User: The target is a DUF928 domain-containing protein from Oscillatoriales: MTPALLVFLATGWLEAGLLGNLVPRVVEGNSGRSPQPHQIQKQLNPVASDTVARFDPPDRGAPEGDVVDAAGTRGKCPQDALQPNPPLTVLVPRVTPDARDWAFTVSPRPTFWVYVPETVASEGLFVVRDRQWNDIYRQEVALPESGILELQLPDTVEELALEEDYRWQFAVICPPDGTGAPREVVAQGWVRRVEPTPSLIDQLQQQPERDRPLVYGQNGIWYESLSGLAHQRQATPDDPQLQQRWQDFLESAGLAEFSEFSLVN

The starting binder is a nanobody, numbered sequentially rather than by an antibody scheme: QVQLVESGGGLVQPGGSLRLSCAASGFTIEDFAMTWVRQAPGKGPEWIAVIDGDGRTSRTDSTKGRFTISRDNAKNTLYLQMTSLKPEDTALYYCAKDSLLLGYEGYRGPGTQVTVSS

Folding the sequences together gives this model.
Amino acid sequence: MTPALLVFLATGWLEAGLLGNLVPRVVEGNSGRSPQPHQIQKQLNPVASDTVARFDPPDRGAPEGDVVDAAGTRGKCPQDALQPNPPLTVLVPRVTPDARDWAFTVSPRPTFWVYVPETVASEGLFVVRDRQWNDIYRQEVALPESGILELQLPDTVEELALEEDYRWQFAVICPPDGTGAPREVVAQGWVRRVEPTPSLIDQLQQQPERDRPLVYGQNGIWYESLSGLAHQRQATPDDPQLQQRWQDFLESAGLAEFSEFSLVN
Amino acid sequence: QVQLVESGGGLVQPGGSLRLSCAASGFTIEDFAMTWVRQAPGKGPEWIAVIDGDGRTSRTDSTKGRFTISRDNAKNTLYLQMTSLKPEDTALYYCAKDSLLLGYEGYRGPGTQVTVSS
């Protein structure tokens, strides 16, 4: 008798069952699979505050073709008394299939992070290279005390091309000893810029800014997840939730040993 | 003092093979990316192949499948095995140690000549 009534009574029943004042969300509910449930979750439960920060590696993990890392992660400056443990290390995921030291960005100019161990050296060098070993960017860097160093690409640098693989390298430049050019201790990682998916864009728009790094991590976007968590810790260093997110995120990526080091600049 | 010395070049017929060697001193080749570069007459240098500290390799497309970079860490020596040589492979071949400070040709040897001619 009222088949259309039954269908929309059920629809209206669901939305009227949402306490009426959520019924105007019916127009939102009619958008079908709109993320209305996740909006309700944000209002009723700060789910993101209880969510463990983690990196979910993407299905396609490694650049195609031959992948070569620069050597140099095994050495120390001759002037340093002890072999560092951990050594100079770029912060890239170690648990992704097919490539350690490789990850995605959705930024045309991502931020990079490197652990710099204690050293007598005072100078570093940051370099980004394409697959043909052409320098895209290079920057001399004054080394701080040991810790996790932020490396940025300035606005004057050409944007990373979409779907292209770049290597980024950091060197500790050892003090000169009078016998030639200084020794270098080098670490490197790989980066590929990808388009954000419509799903990623929607999730970012629907989450509080505080939780956006978790959205990036859950969607396999390493550099923006790592940078987001690092910047939040720098802005609010006494927040135990942000410290826990940092530790959990690094652990999920095989980088737990770096979670206790200071963010330096 | 960093020193690189290439050997094993020579005259070879098309389709032939050669193995180039690069003896390194003053540094440990395992600690750095090591490359082979060639320069044909009247042309700029062309990067051929690289090997990293973990032994991973990469090659330029024009020599892919024909040239193989390798090393012997105990001898501190880099190698380039070349097969199916073509006249277009005629060039001065040299090895280089990567240096972020000085560039990928920051330290190079004098080279060894490879001539592919019928």
């Amino acid at each position: 008798m009222t088949p259309a009534l039954l269908v929309f009574l059920a629809t209206g029943w669901l939305e009227a069952g949402l306490l009426g004042n959520l019924v105007p969300r019916v127009v939102e509910g009619n958008s079908g699979r709109s993320p209305q449930p996740h909006q309700i979750q944000k209002q009723l439960n700060p789910v993101a505050s209880d969510t463990v920060a983690r990196f979910d590696p993407p299905d396609r993990g490694a650049p195609e073709g031959d992948v070569v890392d620069a050597a140099g992660t095994r050495g120390k400056c001759p002037q340093d008394a002890l072999q560092p443990n951990p050594p100079l290390t770029v912060l890239v995921p170690r648990v992704t299939p097919d490539a350690r030291d490789w990850a995605f960005t959705v930024s045309p100019r991502p931020t990079f992070w490197v652990y710099v161990p204690e050293t007598v050296a005072s100078e570093g060098l940051f370099v980004v290279r394409d697959r043909q070993w052409n320098d895209i960017y290079r920057q001399e860097v004054a080394l701080p005390e040991s810790g996790i160093l932020e490396l940025q690409l300035p606005d004057t640098v050409e944007e990373l091309a979409l779907e292209e693989d770049y290597r980024w390298q950091f060197a500790v430049i050892c003090p000169p000893d009078g016998t030639g050019a200084p020794r270098e201790v080098v670490a490197q990682g790989w980066v590929r810029r990808v388009e954000p998916t419509p799903s990623l864009i929607d999730q970012l728009q629907q989450q509080p800014e505080r939780d956006r790094p978790l959205v990036y991590g859950q969607n396999g976007i390493w550099y923006e997840s790592l940078s987001g968590l690092a910047h939040q810790r720098q802005a609010t260093p006494d927040d135990p939730q942000l410290q826990q997110r940092w530790q959990d995120f690094l652990e999920s990526a095989g980088l737990a040993e770096f979670s206790e080091f200071s963010l330096v600049n | 003092q960093v020193q690189l010395v290439e050997s094993g070049g020579g005259l070879v017929q098309p389709g032939g093979s050669l193995r180039l060697s690069c003896a390194a001193s003053g540094f440990t080749i395992e600690d750095f990316a090591m490359t082979w570069v060639r320069q044909a007459p009247g042309k700029g240098p062309e990067w051929i192949a690289v090997i990293d500290g973990d032994g991973r390799t990469s090659r330029t497309d024009s020599t892919k499948g024909r040239f193989t970079i390798s090393r012997d860490n105990a001898k501190n020596t880099l190698y380039l095995q070349m097969t199916s040589l073509k006249p277009e492979d005629t060039a001065l071949y040299y090895c280089a140690k990567d240096s972020l400070l000085l560039g990928y040709e920051g330290y190079r040897g004098p080279g060894t000549q490879v001539t592919v001619s019928s």

Where does it sit?

Advisor: Its CDR1 and CDR2 meet the target loop from Asp66 to Gly72. CDR3 lies across target strands bearing Arg129, Glu184 and Val186, and several binder residues surround target Trp133. Every structure and binding outcome here is computed rather than measured.

User: Binder Asp98 forms a salt bridge with target Arg129 and touches Trp133. True or false: the Asp98→Ile mutant and the parent sequence bind about equally?

Advisor: True, as predicted. Ile98 keeps the tryptophan contact but loses the salt bridge. New bonds from binder Ser58 and Lys64 to target Asp66 may compensate. Only improvements are carried forward, so the parent sequence stays.

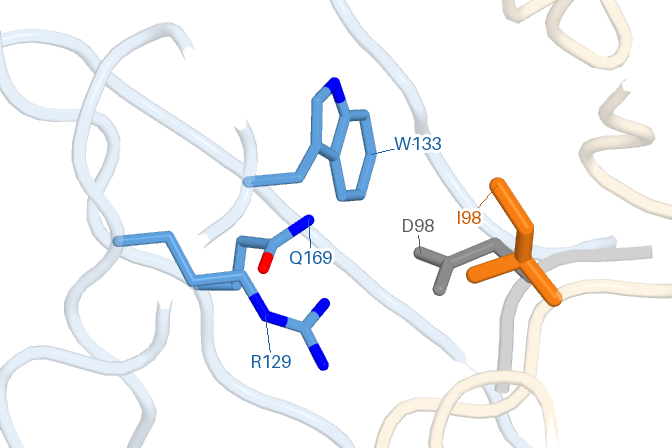
Asp98→Ile beside target Arg129, Trp133 and Gln169, with the old side chain gray, the new orange and the target blue. Throughout, dashed lines are the polar contacts of just the one model drawn; the text follows the consensus of the predictions, so the two can differ.

User: Binder Arg59 has no stable target contact. Does Arg59→His lose affinity?

Advisor: No, predicted affinity is preserved. Histidine finds no lasting partner either, which probably explains the tolerance.

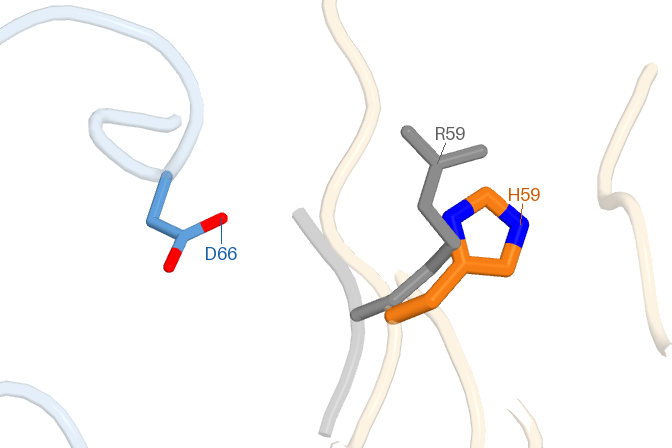
Arg59→His with target Asp66.

User: Binder Ser99 hydrogen-bonds to target Glu184. Does Ser99→Arg push affinity up or down?

Advisor: Far down, in the prediction, and the mutant cannot be placed reliably. Although arginine complements glutamate's charge, it probably cannot fit where the small hydroxyl sits.

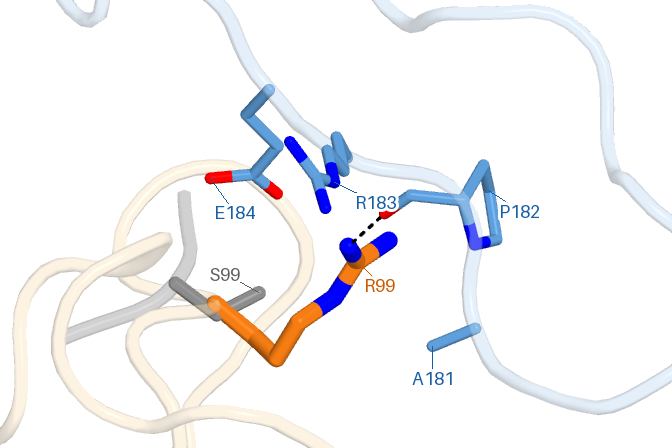
Ser99→Arg beside target Ala181 through Glu184.

User: Binder Arg56 pairs with target Asp69 but lies near the like-charged target Arg100. What does Arg56→Asp do to binding?

Advisor: Nothing notable; modelled binding holds steady. Asp56 pairs with target Arg131 instead, apparently trading one salt bridge for another.

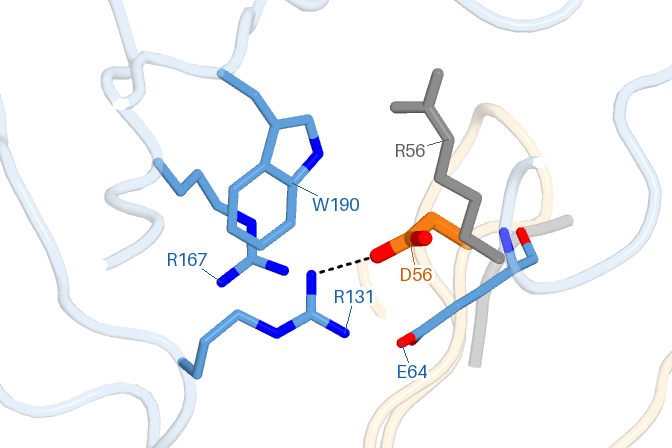
Arg56→Asp near target Arg131 and Arg167, with the old binder overlaid on the new pose.

User: Would Arg56→Phe + Ser99→Ile, replacing those partners of target Asp69 and Glu184, bind more weakly or more strongly than the parent sequence?

Advisor: Much more weakly, by prediction, with no dependable pose. The mutations are not separated, but both mutants lacking Ser99 fare badly, suggesting that its size or hydrogen bond matters.

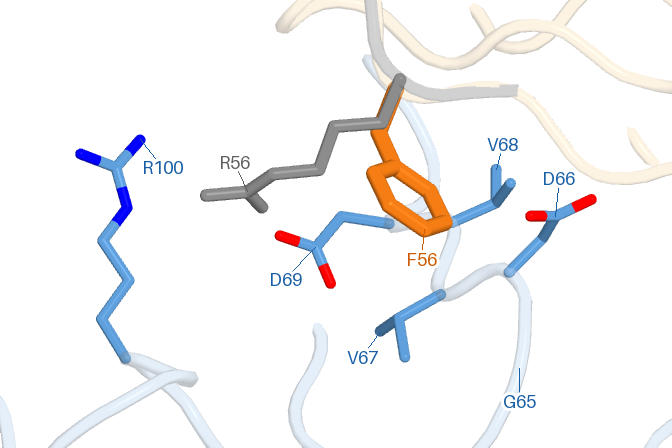
Arg56→Phe overlaid on the earlier pose, near target Gly65 through Asp69 and Arg100.

User: Binder Asp52 rests against target Val68 and Asp69, bonding to the latter's backbone despite their shared charge. True or false: Asp52→His leaves binding about equal?

Advisor: False; predicted binding is far worse, and the placement becomes uncertain. Histidine removes the like-charge pairing, but its ring may crowd the loop and disrupt the hydrogen bond.

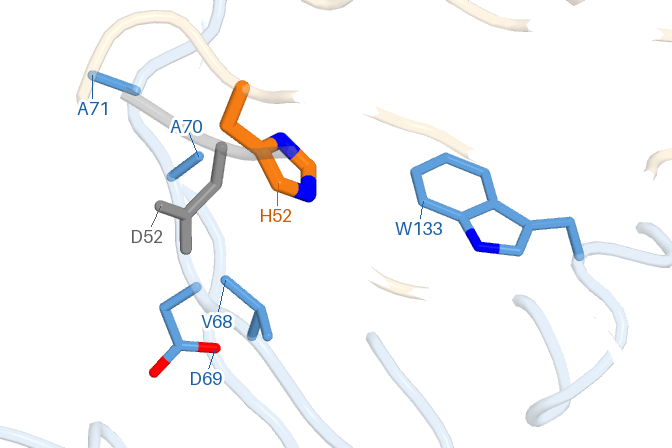
Asp52→His beside target Val68 through Ala71 and Trp133.

User: Binder Phe32 contacts target Ala71, while binder Tyr104 grazes target Arg129 and Trp133. Does Phe32→Tyr + Tyr104→Gly lose affinity?

Advisor: No, computed affinity is preserved. Tyr32 only brushes target Arg183, and Gly104 skims target Arg129 and Asp135. The binder shifts, gaining a salt bridge from its Asp31 to target Arg183 while losing packing against target Val68. These changes may cancel.

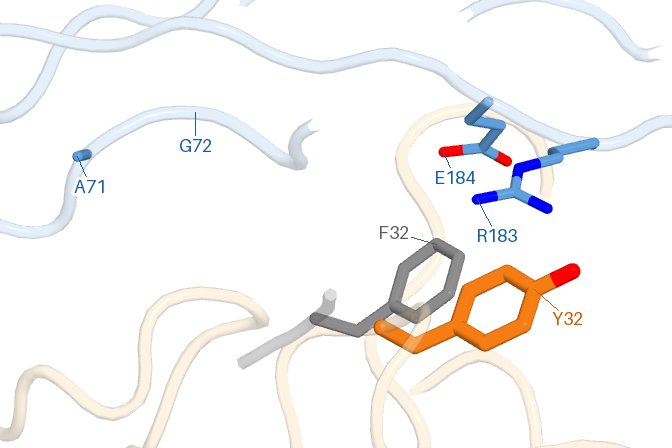
Phe32→Tyr among target Ala71, Gly72, Arg183 and Glu184.

User: Binder Thr57 lightly contacts target Asp66 and Val68. Does Thr57→Pro move affinity up or down?

Advisor: Neither, the prediction suggests. Proline makes no persistent contact, and threonine probably has little to lose in this pose.

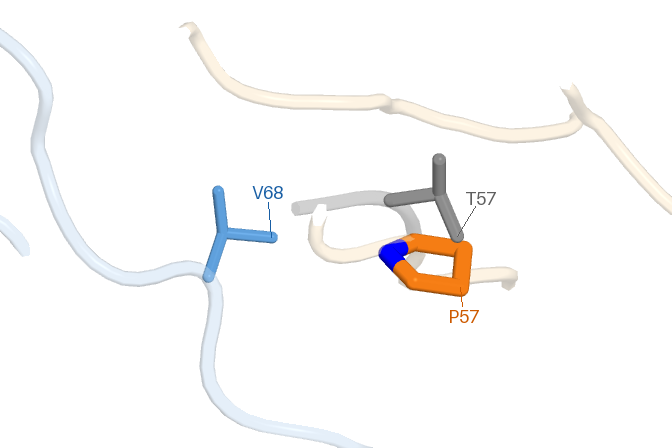
Thr57→Pro with target Val68.

User: What does Arg56→Tyr do to binding, replacing the arginine near target Asp69 and Arg100?

Advisor: It greatly strengthens predicted binding, and this mutant becomes the parent sequence. Tyr56 lies against target Pro63, Glu64 and Trp190 and hydrogen-bonds to Arg131. The binder repositions, its Asp52 leaving target Val68 and Asp69 for Trp133 and a salt bridge with Arg167. Since aspartate at 56 brings no gain, the ring's packing and the new pose probably matter more than removing positive charge.

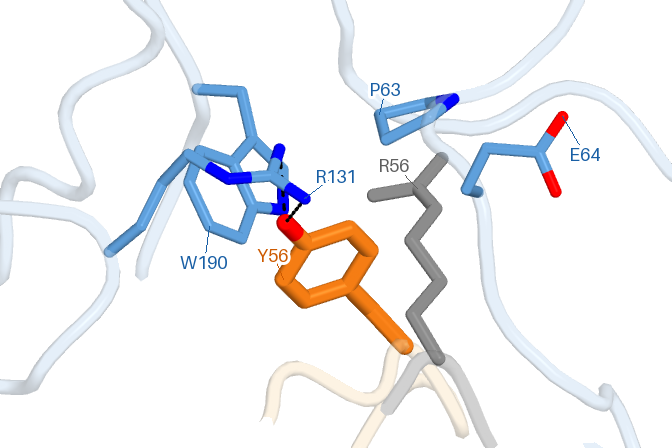
Arg56→Tyr with target Pro63, Glu64, Arg131 and Trp190, the old binder overlaid on the new pose.

User: Binder Ala33 now touches target Trp133, and binder Asp98 still pairs with target Arg129. Would Ala33→Leu + Asp98→Tyr bind more weakly or more strongly?

Advisor: Much more weakly, as modelled. Leu33 meets target Val186, while Tyr98 hydrogen-bonds to target Arg129 and leans on Trp133. The pose moves, and binder Asp52 loses its tryptophan contact and salt bridge. Extra bulk around the tryptophan may be responsible, though neither mutation can be singled out.

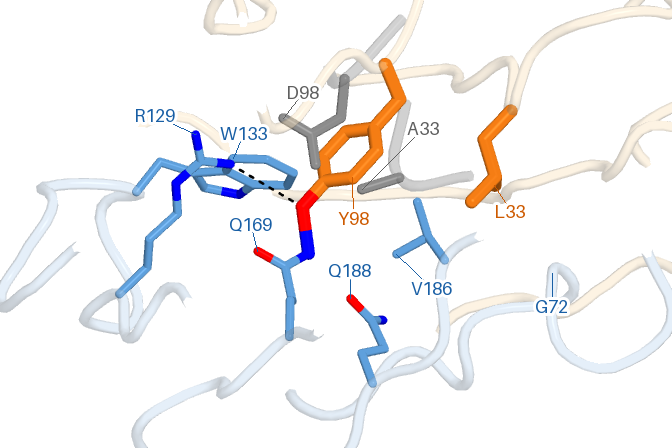
Ala33→Leu + Asp98→Tyr near target Arg129, Trp133 and Val186.

User: Binder Gly53 just reaches target Ala71, Gly72 and Gln188. True or false: Gly53→Met binds about as well as the parent sequence?

Advisor: False; it is predicted to bind better and is carried forward. Met53 settles against target Val186 and Gln188, and binder Phe32 also meets that valine. The hydrophobic side chain likely covers strand surface that glycine leaves open.

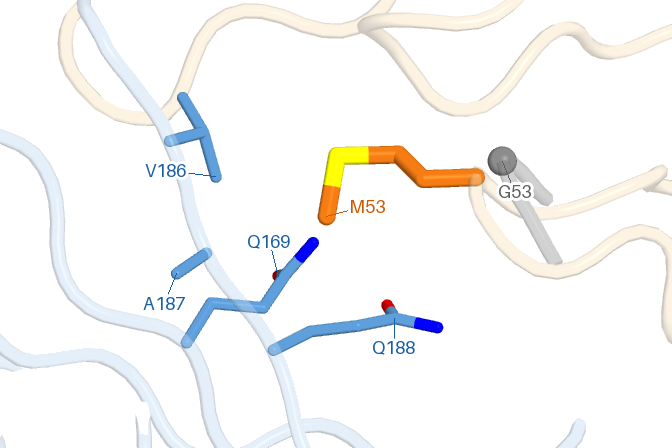
Gly53→Met beside target Gln169 and Val186 through Gln188.

User: Binder Tyr104 now rests on target Trp133. Does Tyr104→Phe lose affinity?

Advisor: No, expected affinity is unchanged, so tyrosine stays. Phenylalanine keeps the same contact, suggesting that the hydroxyl is dispensable.

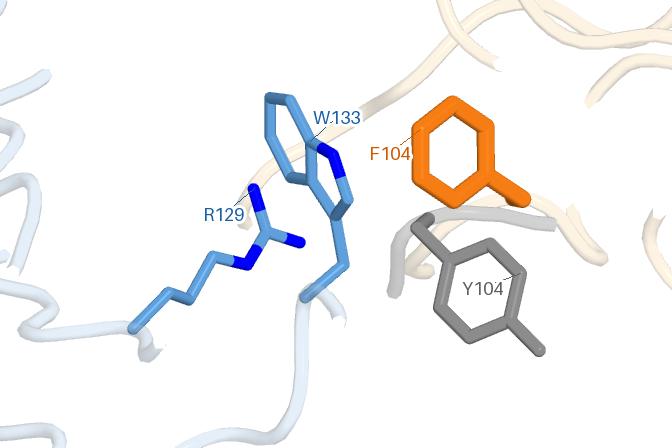
Tyr104→Phe with target Arg129 and Trp133.

User: Binder Met53 covers target Val186 and Gln188. Does Met53→Leu push affinity up or down?

Advisor: Neither, by prediction. Leucine covers the same pair, so either hydrophobic side chain seems adequate. Methionine remains.

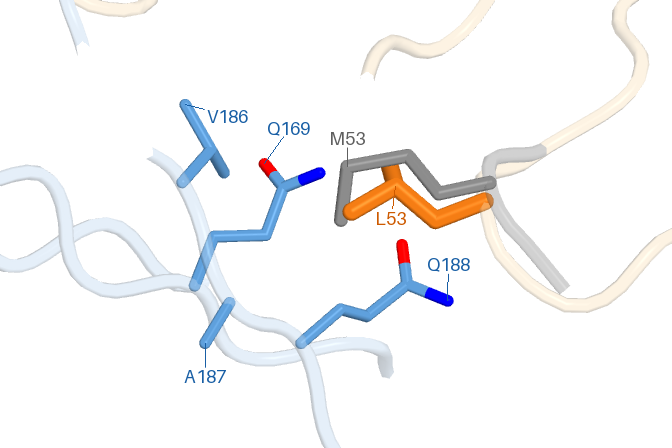
Met53→Leu beside target Val186 and Gln188.

User: Binder Glu30 lies against target Gly72. What does Glu30→Ser do to binding?

Advisor: Computed binding holds steady. Serine only grazes target Gly72 and Thr73, so glutamate's packing probably contributes little.

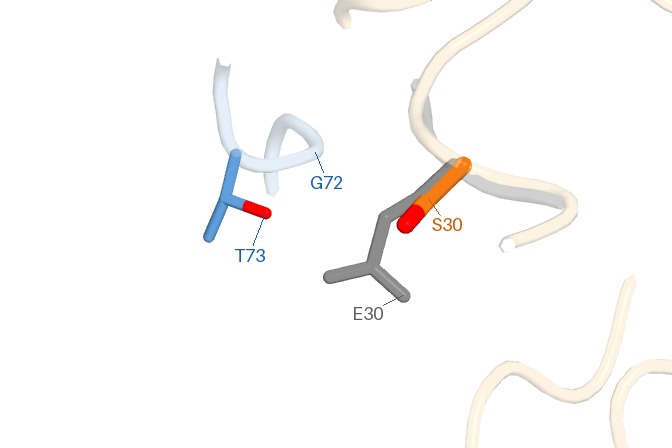
Glu30→Ser with target Gly72 and Thr73.

User: Binder Tyr104 contacts target Trp133, whereas binder Glu105 has no regular target partner. Would Tyr104→Phe + Glu105→Leu bind more weakly or more strongly?

Advisor: More strongly, in the prediction, and both mutations enter the parent sequence. Phe104 keeps the tryptophan contact, while Leu105 makes no lasting contact. Because Tyr104→Phe alone is neutral, Leu105 seems to matter, by itself or together with Phe104. The contacts do not explain why.

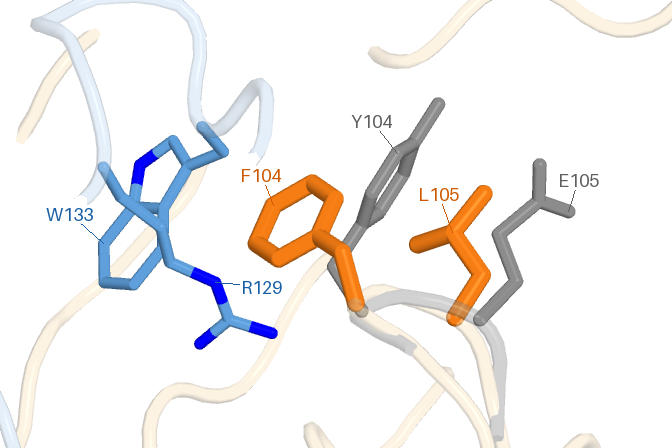
Tyr104→Phe + Glu105→Leu with target Arg129 and Trp133.

User: Binder Asp31 hydrogen-bonds to the backbone of target Thr73. True or false: Asp31→Asn and the parent sequence bind about equally?

Advisor: True, as modelled, so aspartate stays. Asparagine makes the same bond, which apparently needs no negative charge.

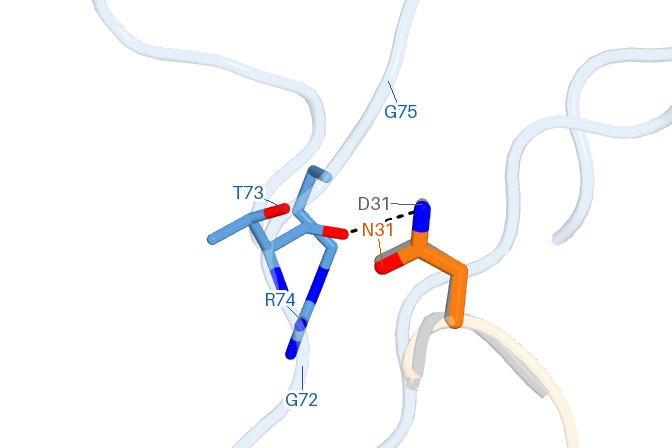
Asp31→Asn beside target Gly72 through Gly75.

User: Which sequence ranks highest overall?

Advisor: The mutant with Gly53→Met + Arg56→Tyr + Tyr104→Phe + Glu105→Leu has a confidently modelled interface and is predicted to bind far better than the start: QVQLVESGGGLVQPGGSLRLSCAASGFTIEDFAMTWVRQAPGKGPEWIAVIDMDGYTSRTDSTKGRFTISRDNAKNTLYLQMTSLKPEDTALYYCAKDSLLLGFLGYRGPGTQVTVSS

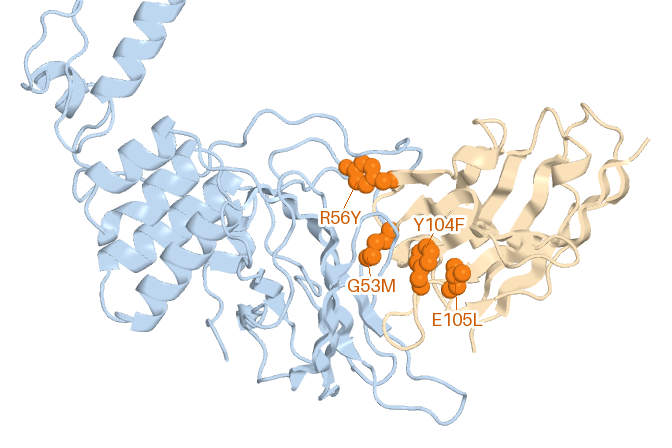
The final complex, with the target pale blue, the binder pale orange and the mutated side chains as orange spheres.

User: What does this target want from a binder?

Advisor: The predictions favor tyrosine at binder position 56, which ends up against target Pro63, Val67 and Arg100, and methionine or leucine at 53, over target Val186 and Gln188. Around them, the CDR2 backbone hydrogen-bonds to the target loop, and binder Asp52 pairs with target Arg167.

In CDR3, they favor small, polar Ser99 facing target Glu184, and Phe104 on target Trp133 combined with Leu105. Binder Leu100 and Leu101 cover hydrophobic strand residues, though neither is varied here. Binder Asp98 pairs with target Arg129, but isoleucine is tolerated there in the starting sequence.

They disfavor histidine at 52, arginine and possibly other bulky residues at 99, and enlarging 33 and 98 together near target Trp133.